Designing a minibinder for a YqcC family protein

The target is a YqcC family protein from Luteimonas gilva, possibly a single domain of it. The site spans helices and loops, mixing aromatic and aliphatic side chains with polar ones, including several arginines.

Target sequence: MVLPRCADNQGRAMSGLHERALASADAIETELRRIGAWRDEPLPEGAYGFRKAFAADTMAFEEWLQFVLLPRVREIVATGGAFPPRSQVGTYAIRNLDGREDCERLIGLLCEFDYLFASA

Starting binder, 70 residues: MSEEEKEKMKEFIRRNKRKLKEKKKKTKDPELKDRLEDAIIELSIVEEWGLFSEEYPKYLKRILKEILNQ

The predicted pose of the binder on its target:
């Protein structure tokens, strides 16, 4: 099967990458829930008012994953959009979660997530 | 966010990544080098994943100014 699988009316075909990225996003959510990092309630309005890629002073990295990254991944899947040719989220996770034993699996999942988008 | 605003944000990110990389080359303090690398990675993530919002330029200016002035 070349590209689009069974439905091509969405403009860009759903690819194996879209399916793998969605599966990876689901695995990351499951792990965030398992370690108790998944919030059941939205962040306070003030946190969104300082909405930043650098979540260090207003949003924990785990919250950034839940409220920023995972929704973006799922949006790209839902719209059939293009993923970036490189992802450094796992790289950032290693640098910023290293030494936290409860995050070892999460870091591994985020490194596998990055690897989905490695062209080499 | 309009396409014009997205392009302005992309240029802002590219300009500041260049400044951070130049400072990283010149800096000998390993702790500051590490913080500069984190900032470069964070800007790359914003750019790669299209994480543009109307609030980002103001916040990024403040944080980048603090880091670049160390």

All structures and binding effects here are computed, and only experiments could confirm them. The binder meets the target mainly through helix 2, with help from the following loop and helix 3. Each round edits the reference, meaning the best design so far. Target residues are always labelled as such; all others belong to the binder.

Round 1. Q: How does E42T affect the predicted favourability of binding? A: It is about unchanged. E42, in helix 2, lies against target F54 and Y92 and hydrogen-bonds to the latter. The shorter threonine only grazes that tyrosine, so the glutamate's contacts seem dispensable here. The reference stays.

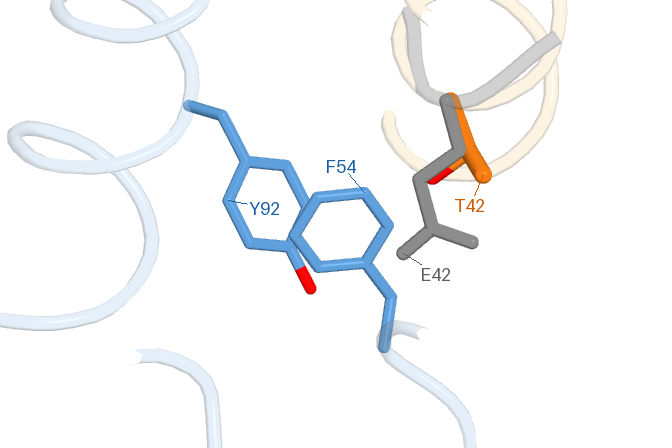
E42T near target F54 and Y92, with the old side chain gray, the new one orange and target residues blue. Only one of the repeated predictions is pictured each time, with dashes for its possible hydrogen bonds; the text goes by what most predictions agree on, which may be fewer bonds.

Round 2. Q: Where does E42K+W49Y+E55H land relative to the reference? A: Below it, by prediction. W49, in helix 2, fills a pocket lined by target L69, V73, I76, F83, P84, F113 and F117. Tyrosine keeps the hydrogen bonds to target R72 and S87 but loses much of that lining. K42 loses its bond to target Y92, while loop residue H55 reaches target Y48. An underfilled pocket is a plausible cause, though no edit is isolated.

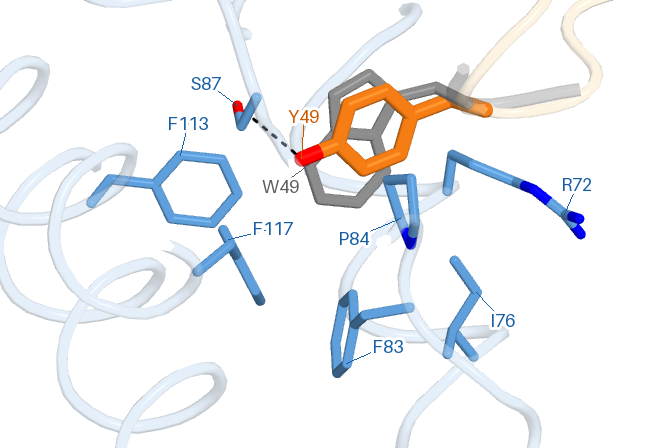
W49Y among target R72, I76, F83, P84, S87, F113 and F117.

Round 3. Q: Is D38W+E42I a gain or a loss for predicted binding? A: Seemingly a loss. In helix 2, D38's salt bridge with target R95 gives way to tryptophan resting against target Y92 and R95. I42 retains only target F54, and D34 loses a backbone hydrogen bond to target R95. The added bulk may not repay the lost polar contacts.

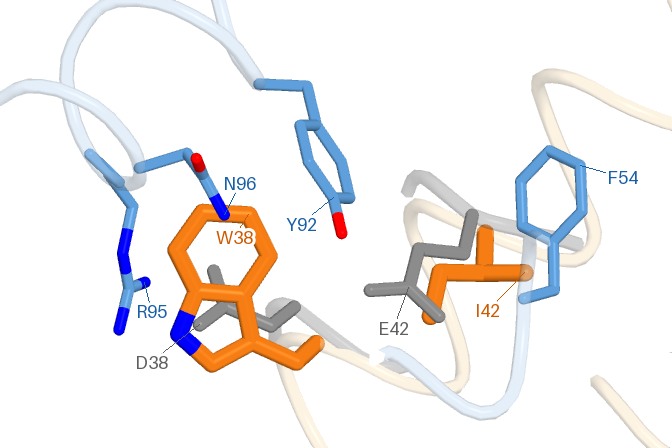
D38W+E42I beside target F54, Y92, R95 and N96.

Round 4. Q: Is there any predicted binding penalty from W49Q+L60F? A: Yes, a large one. The variant cannot be placed reliably, so its contacts are unknown. L60, in helix 3, only skims target F54 in the reference, which makes replacing the pocket's large ring with polar glutamine the likelier cause.

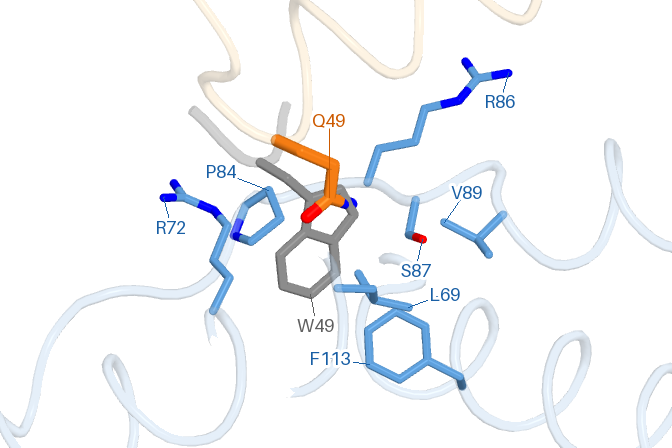
W49Q with target L69, R72, P84, S87 and F113.

Round 5. Q: Does D38E+L43F+E55W strengthen predicted binding? A: No, it stays about the same. E38 trades the salt bridge with target R95 for contact with target Y92 and a hydrogen bond to target N96. W55 reaches target Y48, while position 43 in helix 2 makes no lasting contact with either side chain. The binder repositions, and gains and losses may cancel. Nothing is carried forward.

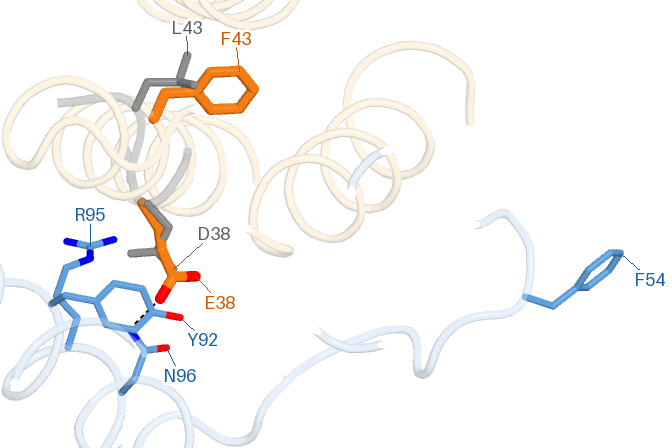
D38E+L43F with target F54, Y92, R95 and N96.

Round 6. Q: What does E42D+S44Y do to the predicted favourability of binding? A: It goes down. D42 keeps target F54 but loses target Y92. Y44, in helix 2, leans on target Q88, which serine scarcely reached. Meanwhile I45 loses target V89, and W49 loses its hydrogen bond to target S87, suggesting that the pair disturbs neighbouring contacts.

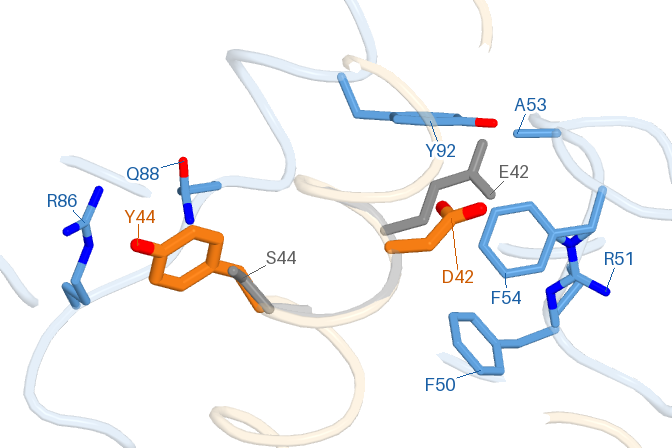
E42D+S44Y near target F54, R86, Q88 and Y92.

Round 7. Q: Where does E48Q land relative to the reference? A: Above it, by prediction. E48, late in helix 2, hydrogen-bonds to target Q88. Glutamine keeps that bond, adds one to the same residue's backbone and settles against target R86 and S87. An amide can donate as well as accept hydrogen bonds, which probably suits this loop. The variant becomes the reference.

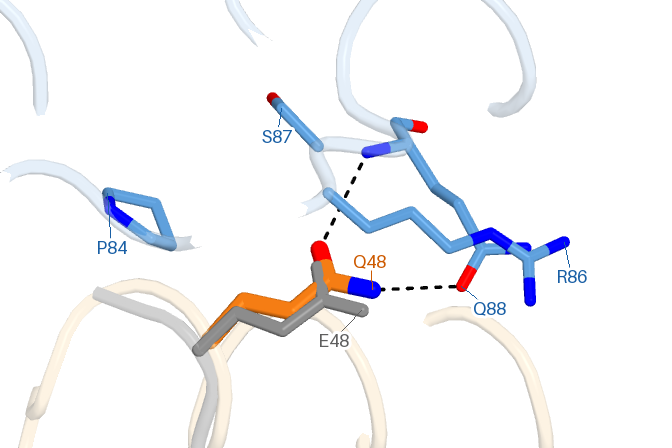
E48Q beside target P84, R86, S87 and Q88.

Round 8. Q: Is D38T+I45V+E55P a gain or a loss for predicted binding? A: Seemingly a gain. T38 replaces the salt bridge to target R95 with a hydrogen bond. V45, in helix 2, keeps target W64, Q88 and V89 while exchanging target Y92 for F54. P55 rests on target Y48 and F50, where glutamate merely brushed target G49. E42 also switches its hydrogen bond from target Y92 to the backbone of target F54. Compact side chains may seat the binder better, but no edit can claim the credit alone. All three join the reference.

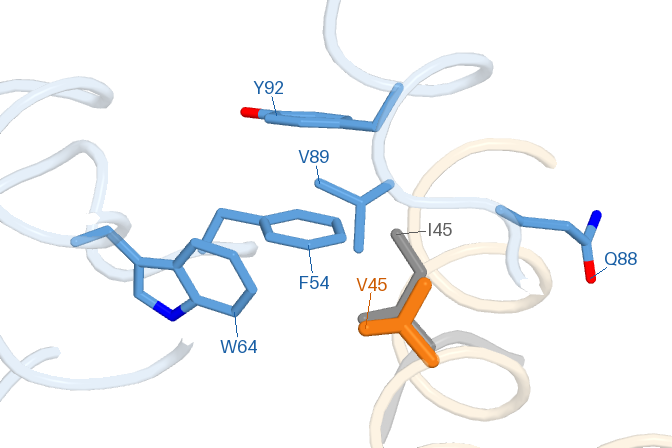
I45V among target F54, W64, Q88, V89 and Y92.

Round 9. Q: Is there any predicted binding penalty from L51P? A: Yes, a large one. L51, in the loop after helix 2, lies against target V68 and R72. Proline keeps only target V68, and the binder moves, taking I41 and E42 away from target F54. Proline's shorter reach and constrained backbone probably fit this position poorly.

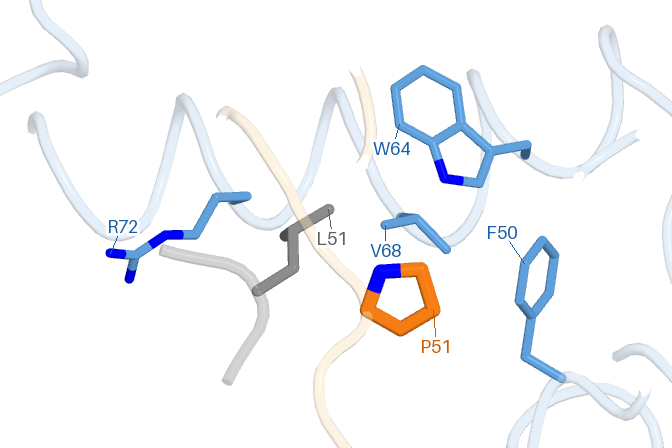
L51P near target F50, W64, V68 and R72.

Round 10. Q: Does R62N+E66P strengthen predicted binding? A: No, it gets much weaker. In helix 3, R62 touches target R51 despite their like charges, and E66 forms a salt bridge with it. Neither replacement holds a contact, and the binder sits differently. The lost bridge may matter, as may proline's tendency to break helices.

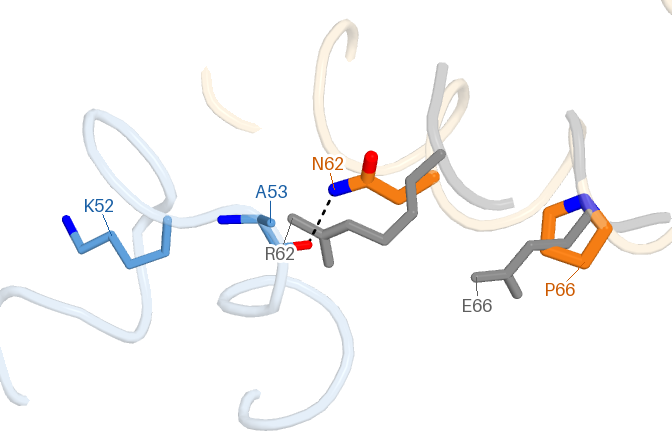
R62N+E66P near target K52 and A53, with the old binder laid onto the new pose.

Round 11. Q: How does I41L+E42D+E66F affect the predicted favourability of binding? A: It falls sharply. L41, in helix 2, exchanges target F54 for Q88 and T91. D42 bonds to target Y92 instead of the backbone of target F54, and F66 gives up the salt bridge to target R51. V45 and P55 lose aromatic partners too. With new contacts appearing as well, the size of the drop is hard to explain.

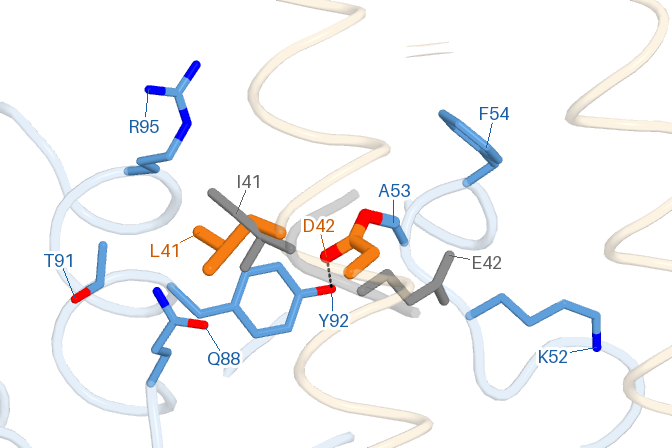
I41L+E42D with target A53, F54, Q88, T91, Y92 and R95.

Round 12. Q: Where does I41H+W49V+L51D land relative to the reference? A: Far below it, by prediction, with no dependable binding arrangement. Valine is probably too small for the W49 pocket, aspartate puts charge where leucine met target V68, and histidine makes position 41 more polar. Any of these could contribute.

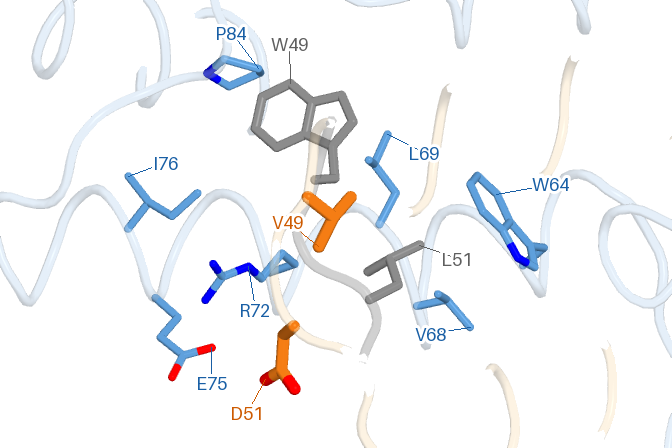
W49V+L51D laid onto the earlier design's pose, near target W64, V68, L69, R72 and I76.

Round 13. Q: Is L51P+R62H a gain or a loss for predicted binding? A: Seemingly a heavy loss. P51 only grazes target W64 and V68, and H62 lets go of target R51. Since L51P alone produces a large drop in round 9, the histidine need not be responsible.

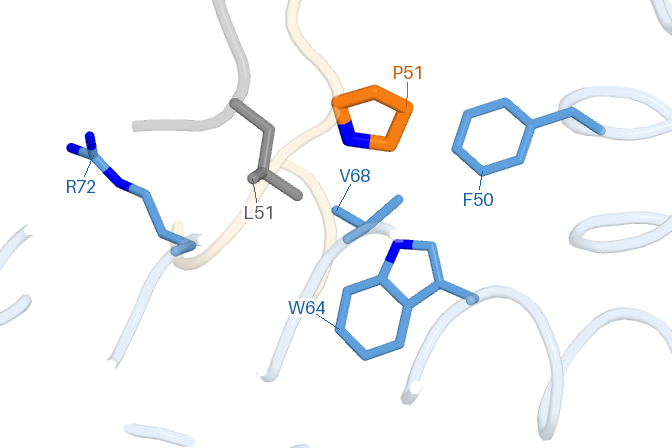
L51P with target F50, W64, V68 and R72.

Round 14. Q: Is there any predicted binding penalty from E42V+W49E+R62D? A: Yes, a severe one, and the binder's placement is again uncertain. Glutamate at 49 would bring charge into a largely nonpolar pocket. That fits the earlier losses involving W49, although V42 and D62 may add to the cost.

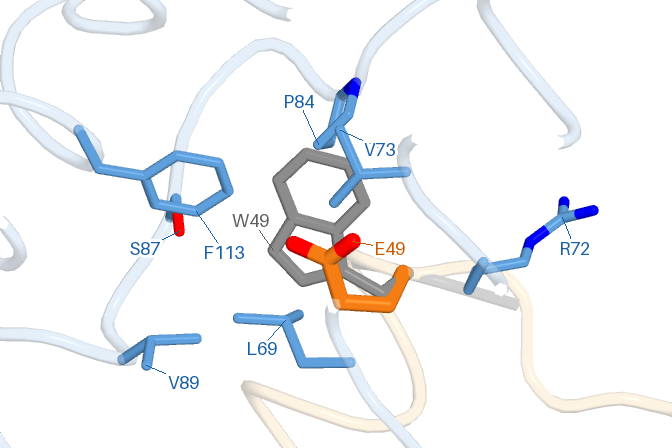
W49E laid onto the earlier design's pose, among target L69, R72, V73, P84 and F113.

Round 15. Q: Does F12W+G50K strengthen predicted binding? A: Yes, it does. Position 12, in helix 1, makes no lasting target contact before or after, and loop residue K50 only brushes target R72, as glycine did. T38 gains contact with target Y92 and I41 with target T91, while I41 and E42 lose contacts with target F54. Similar rearrangements accompany losing rounds, so the contacts do not explain this gain. Both edits enter the reference.

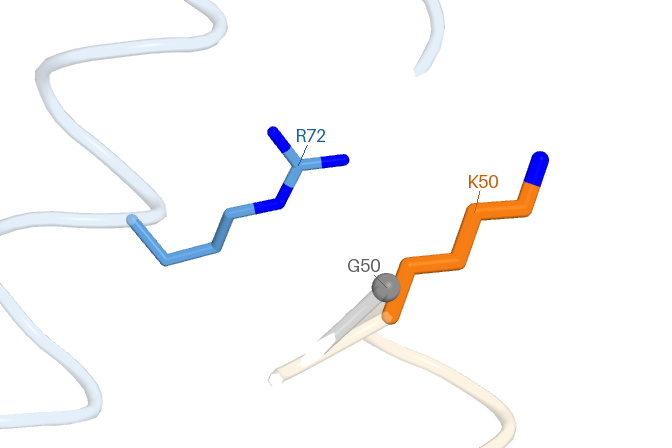
G50K beside target R72.

Round 16. Q: How does K58R affect the predicted favourability of binding? A: It is essentially unaffected. Arginine reaches from helix 3 to target F50, where lysine had no lasting contact, but this seems to add little. The reference stays.

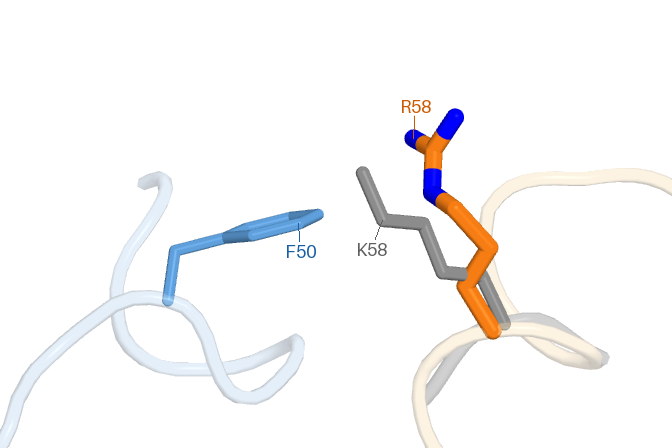
K58R beside target F50.

The best design is the round 15 variant, carrying F12W+D38T+I45V+E48Q+G50K+E55P. It is predicted to bind far better than the start, with a confidently modelled interface.

Final binder: MSEEEKEKMKEWIRRNKRKLKEKKKKTKDPELKDRLETAIIELSVVEQWKLFSEPYPKYLKRILKEILNQ

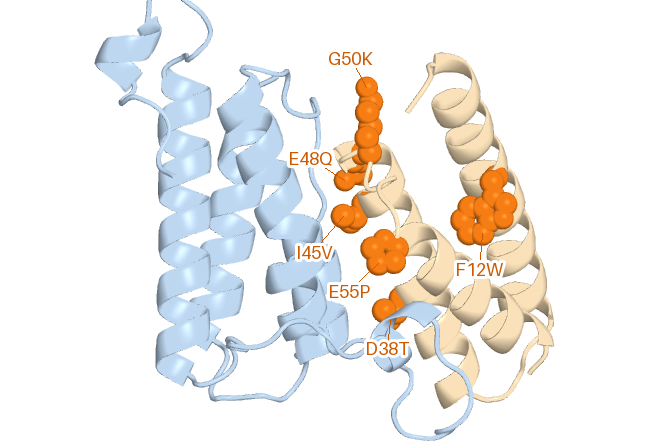
The final complex, with the target pale blue, the binder pale orange and side chains that differ from the start as orange spheres.

What does this target want? The predictions favour tryptophan at 49, filling the nonpolar pocket while hydrogen-bonding to target R72 and S87. Nearby, they favour leucine at 51 against target W64, V68 and R72, and glutamine at 48 for the loop around target Q88. Along helix 2, nonpolar I41 and V45 cover the surface around target V89 and Y92, while polar D34 and T38 engage target R95. Position 42 tolerates threonine in the starting design. P55 meets target Y48, and in helix 3, aromatic Y56 and Y59 lie against target W64 and M59 respectively, though neither tyrosine is tested.

The predictions argue most directly against proline at 51. They also disfavour smaller or charged residues at 49, and replacing R62 or E66, although those edits always come with others. Extra contact alone, as at 58, does not ensure a predicted gain.